Side-chain changes in a minibinder against a carboxymuconolactone decarboxylase-like protein

The site posed a problem of polar recognition: it offered carboxylates, lysines, amides and exposed backbone, groups that water already satisfies well, and little hydrocarbon to bury. It lay on a carboxymuconolactone decarboxylase-like domain-containing protein from Chloroflexota. All structures and binding outcomes here were computed, and none was measured in an assay.

Target sequence: MPSQFDKGLEMRKSVLGEEYVEESFARATDFDRPFQEFITENAWGGVWTRGPLDKKTKSLITLSVLVALRAEGEIGLHTRGAINNGVTPDEIVSLLIHASAYAGVPAAVSSIKIVKKTLQDMGELPS

Starting binder, 92 residues: SEVLDEFENELEKKVQKLARKVKKILRAKGLKDAAKAVQRARNKFNRNVNDVKSKYANENKDDPEIQEKIIKEIKKHFAEAKKEIKEILKSQ

At the start, the binder's first helix lay mainly against target Ser14, Glu18 and Glu19. Its second helix ran along the helix end and loop formed by target Ile83 to Thr88, also reaching Asp54, Lys56 and Met122 to Glu124. Every change below refers to a binder residue and was made on the best design so far.

In round 1, carrying R27E and N46R, the binder was predicted to interact with the target far more weakly than the starting design. Arg27, on the first helix, had formed a salt bridge with target Glu19, and Asn46, on the second, a hydrogen bond to the backbone of target Asn84. The variant could not be placed reliably. Charge repulsion at 27 and crowding at 46 were both plausible causes.

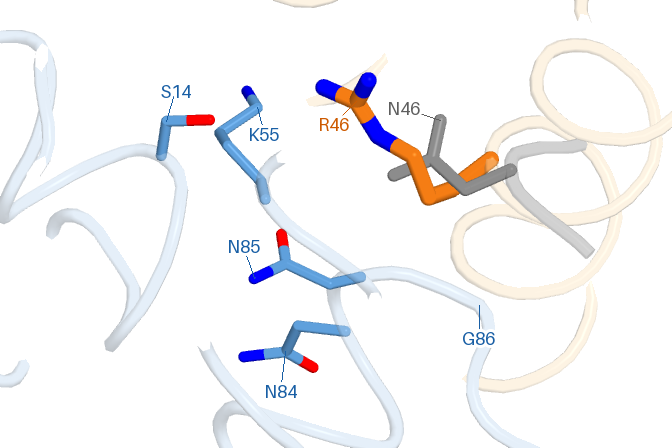
N46R near target Asn84, Asn85 and Gly86, with the old side chain gray, the new one orange and target residues blue. Throughout, dashed lines are the polar contacts of just the one model drawn; the text follows the consensus of the predictions, so the two can differ.

In round 2, N43Y with K53F was predicted to leave a far poorer binder. On the second helix, Asn43 had rested against target Ile83 and hydrogen-bonded to Asn84, while Lys53 paired with target Asp54. No dependable complex emerged, perhaps because aromatic rings were poor substitutes for a compact amide and a cation.

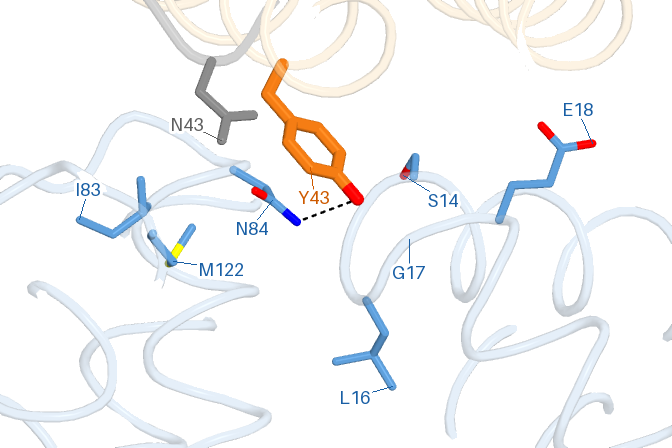
N43Y with target Ile83, Asn84 and Met122.

In round 3, the R42F and N50G variant was predicted to bind worse. Binder Arg42 had hydrogen-bonded to the backbone of target Ser14 and Asn84. Asn50, further along the second helix, had done likewise with target Asn85 and Gly86 while touching Lys56. The new arrangement was uncertain, but neither replacement had a side-chain hydrogen-bond donor, and glycine tends to loosen helices.

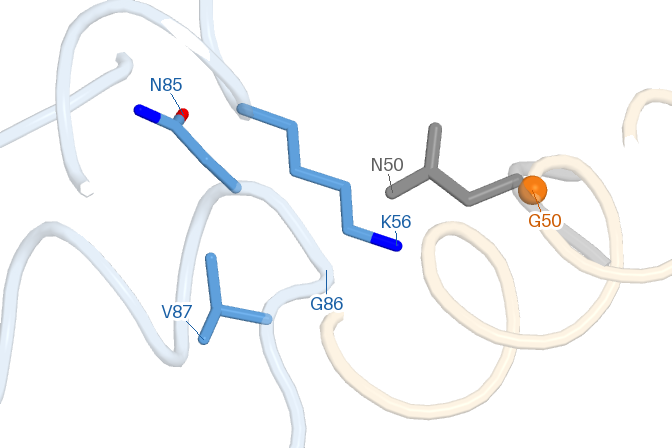
N50G with target Lys56, Asn85 and Gly86.

In round 4, with R40L and N50R, the modelled interaction was far weaker than that of the starting design, and no binding geometry could be trusted. Arg40, on the second helix, had hydrogen-bonded to the backbone of target Met122 and lain against Gly123 and Glu124. Leucine could not supply that bond, and arginine at 50 would have brought bulk and like charge toward target Lys56.

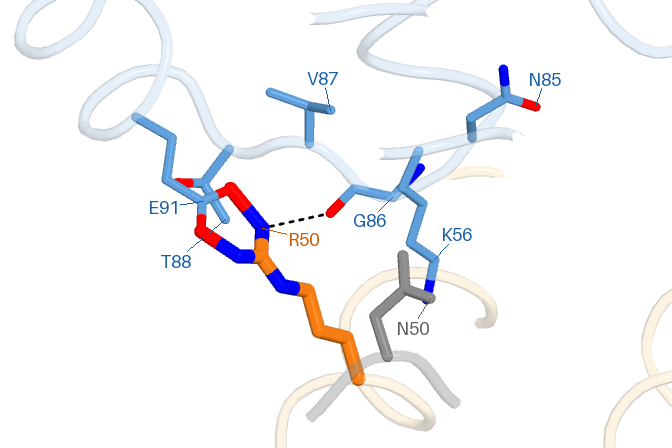
N50R with target Lys56, Asn85, Gly86 and Thr88.

In round 5, K23N with N43I was predicted to give a poorer binder, with no well-defined position on the target. Lys23, on the first helix, had bridged to target Glu18 and Glu19, which a short, neutral asparagine could not do. Isoleucine at 43 might have suited target Ile83 but could not hydrogen-bond to Asn84. Either loss could have been responsible.

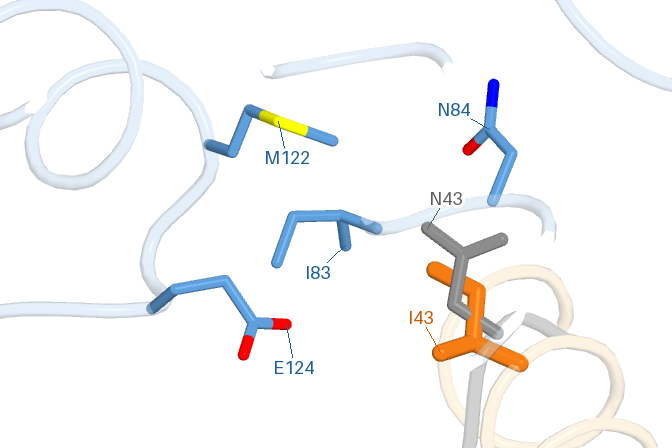
N43I with target Ile83 and Asn84.

In round 6, the Q16N and R20L variant was expected to bind about as well as the starting design. On the first helix, Gln16 had hydrogen-bonded to target Ser14, whereas the shorter Asn16 only grazed Glu18. Leu20 still leaned on target Glu18 but lacked the salt bridge of Arg20. Neither original polar contact therefore seemed essential, and the changes were not kept.

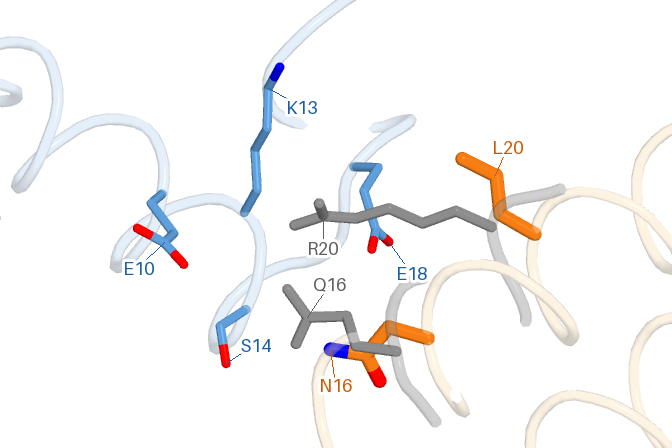
R20L and Q16N with target Ser14 and Glu18.

In round 7, carrying R42M alone, the binder was expected to interact more weakly than the starting design, and its placement became unreliable. Methionine retained a long, flexible chain but lacked the charge and donors that Arg42 had presented to target Ser14 and Asn84. Length alone was apparently insufficient here.

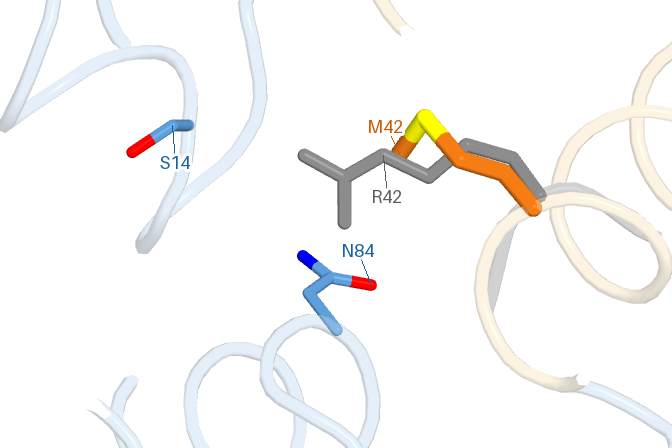
R42M with target Ser14 and Asn84.

In round 8, R42H with N50D was predicted to leave a far poorer binder, and no credible complex was found. Histidine is shorter than arginine and mostly neutral, so it may have served target Ser14 and Asn84 badly. Aspartate preserved the size of Asn50 but could not donate hydrogen bonds to the backbone around target Asn85 and Gly86.

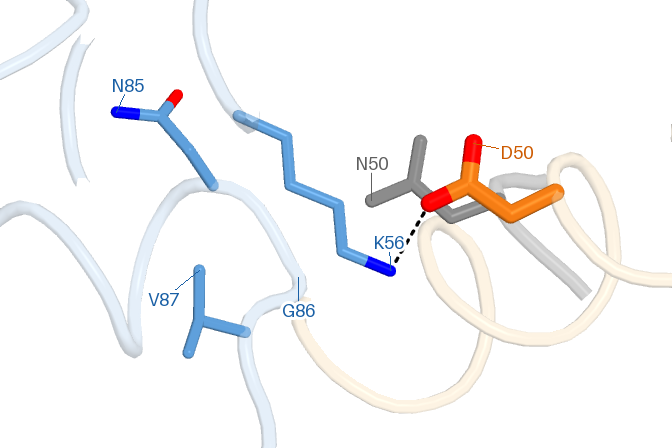
N50D with target Lys56, Asn85 and Gly86.

In round 9, the Q16R variant was predicted to bind better, and it became the best design so far. Where Gln16 had reached only target Ser14, Arg16 formed salt bridges with Glu10 and Glu18 and lay along Lys13, Ser14 and Glu18. A long cation seemed well matched to these carboxylates. Binder Glu12 traded its salt bridge with target Lys55 for a hydrogen bond to Ser14, binder Lys17 gained a bridge to Glu18, and binder Asn43 lost its bond to Asn84.

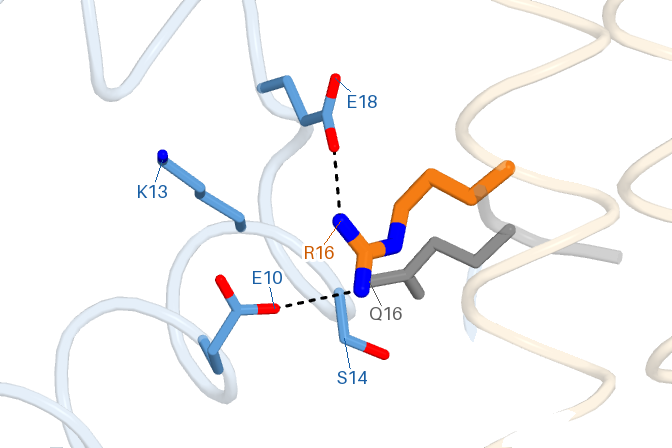
Q16R with target Glu10, Lys13, Ser14 and Glu18.

In round 10, with E12S, the computed interaction was weaker than that of the Q16R design. Glu12, on the first helix, had hydrogen-bonded to target Ser14, but serine made no lasting contact, presumably being too short. Binder Arg42 also lost its bond to the backbone of target Asn84, suggesting that the effect spread to the second helix.

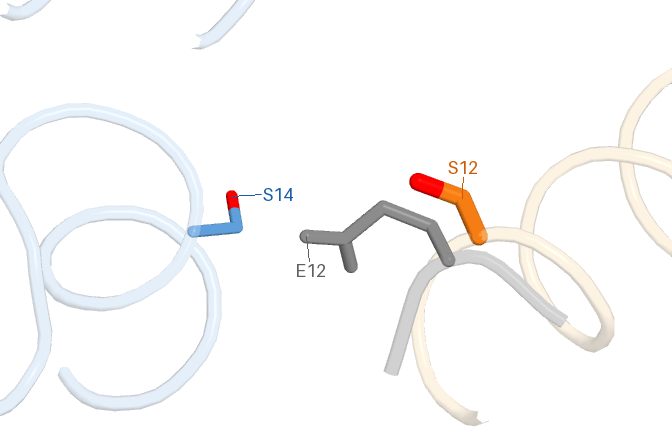
E12S with target Ser14.

In round 11, E12Y with R42N was predicted to give a far poorer binder, whose location on the target was unresolved. Both original residues had hydrogen-bonded to target Ser14, and Arg42 also to Asn84. A bulky ring at 12 and a short, neutral amide at 42 may have dismantled this shared polar contact.

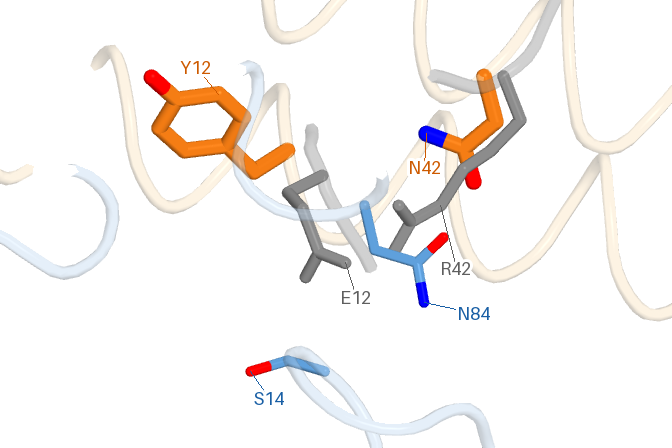
R42N and E12Y with target Ser14 and Asn84.

In round 12, the R16Q and K53F variant was expected to bind worse than the Q16R design. Restored Gln16 touched only target Ser14, without the bridges to Glu10 and Glu18, and Phe53 found no stable partner where Lys53 had paired with target Asp54. Binder Glu12 returned to target Lys55, and binder Lys17 let go of Glu18. Undoing round 9 could account for the decline, so the cost of K53F remained unclear.

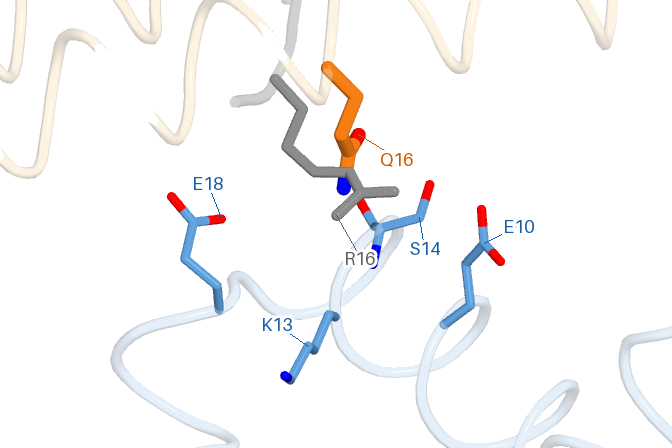
R16Q with target Glu10, Lys13, Ser14 and Glu18.

In round 13, carrying N46K and N50G, the binder was predicted to interact far more weakly than the best design so far and could not be positioned with confidence. The asparagines had hydrogen-bonded to the backbone of target Asn84 and Asn85, respectively. Lysine was possibly too long for so close an approach, and glycine removed the side chain altogether.

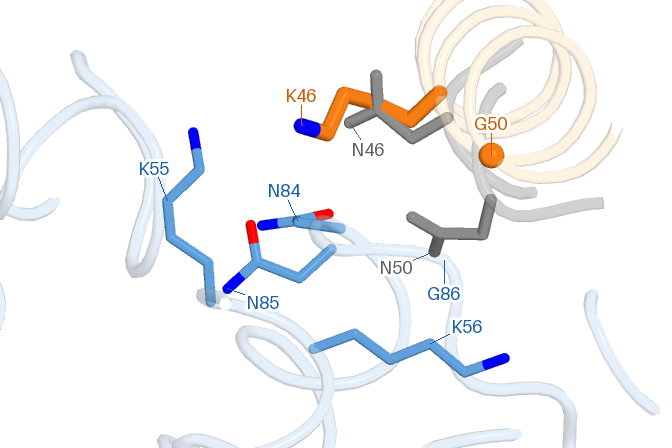
N46K and N50G with target Lys55, Lys56, Asn84, Asn85 and Gly86.

In round 14, E6P with R42K was predicted to leave binding about unchanged, and neither was kept. Position 6, early in the first helix, had no persistent target contact before or after. Lys42 merely brushed target Ser14 and Asn84, without the backbone hydrogen bonds of arginine, while binder Glu12 settled against Ser14. Set beside R42M, this suggested that a long, positive side chain mattered more at 42 than those particular bonds.

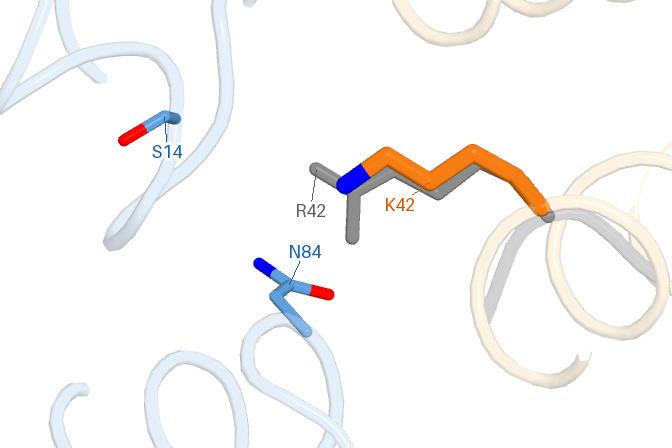
R42K with target Ser14 and Asn84.

In round 15, the R20Y and K23R variant was predicted to bind better, and both changes were carried forward with Q16R. In the preceding design, Arg20 had bridged to target Glu18 and Glu22. Tyr20 instead lay against Glu18, Glu19 and Glu22 and hydrogen-bonded to Glu22, its ring plausibly covering the glutamates' hydrocarbon stems. Arg23 kept the bridge that Lys23 had made to target Glu19. Binder Lys17 gained a bridge to target Glu10, though close to the like-charged target Lys13, and binder Asn43 recovered its bond to Asn84. Neither change could be credited alone.

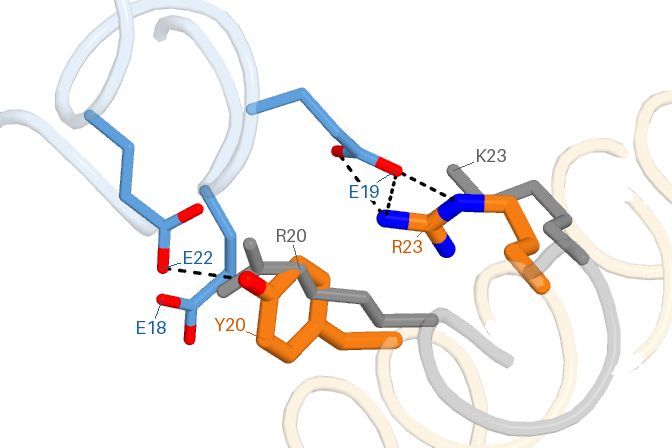
R20Y and K23R with target Glu18, Glu19 and Glu22.

In round 16, with R27M, the modelled interaction roughly matched that of the best design so far, and Arg27 was retained. Methionine gave up the salt bridge to target Glu19 and made no regular contact. That bridge seemed dispensable, perhaps because binder Arg23 already engaged Glu19. By inference, round 1 reflected the added negative charge or N46R more than the missing bridge.

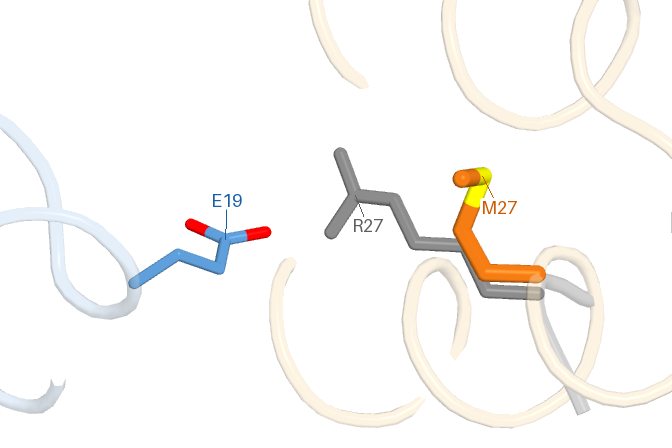
R27M with target Glu19.

In round 17, K13Y with E65K was predicted to give a better binder, and both were kept. Binder Lys13, on the first helix, had by then only skimmed target Glu10, whereas Tyr13 rested against it. Position 65, on the third helix, had no sustained target contact in either form. Binder Arg40 also regained its hydrogen bond to the backbone of target Met122. The ring's broader contact was the more direct explanation, although a charge or stability effect of Lys65 could not be excluded.

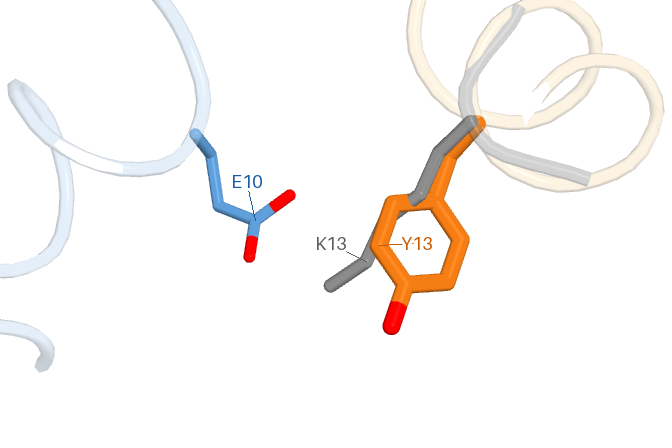
K13Y with target Glu10.

The best design overall carried K13Y, Q16R, R20Y, K23R and E65K. Its interface was modelled with confidence, and it was predicted to bind far better than the starting design.

Final sequence: SEVLDEFENELEYKVRKLAYKVRKILRAKGLKDAAKAVQRARNKFNRNVNDVKSKYANENKDDPKIQEKIIKEIKKHFAEAKKEIKEILKSQ

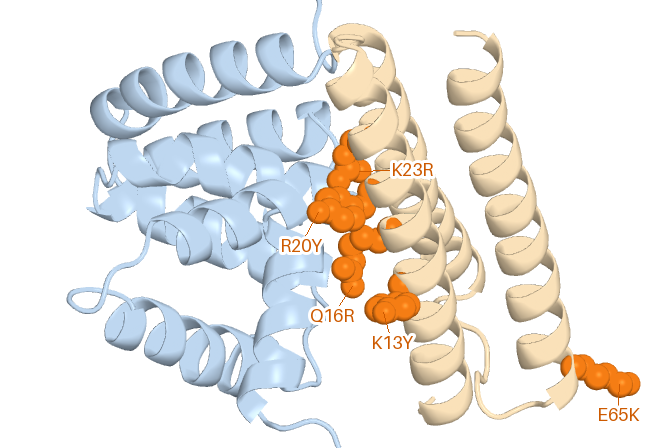
The final complex, with the target pale blue, the binder pale orange and side chains that differ from the start as orange spheres.

The predictions favored a first helix that met target Glu10, Glu18, Glu19 and Glu22 with long cations and tyrosine rings. Binder Arg16 had the clearest support, while Tyr13, Tyr20 and Arg23 were favored only as members of paired changes. Glu12 was preferred to a short serine for reaching target Ser14, and position 27 tolerated a neutral side chain.

On the second helix, the predictions favored keeping the polar groups that faced the target's backbone and amides: a long cation at binder position 42, arginine at 40, and compact asparagines at 43, 46 and 50 along target Ile83 to Asn85. Every variant that replaced one of these asparagines was predicted to bind worse, although each carried a second change. The changes to avoid were neutral side chains at 42 and, more tentatively, bulkier or charged residues or glycine at the asparagine positions, and new negative charge facing the target's glutamates.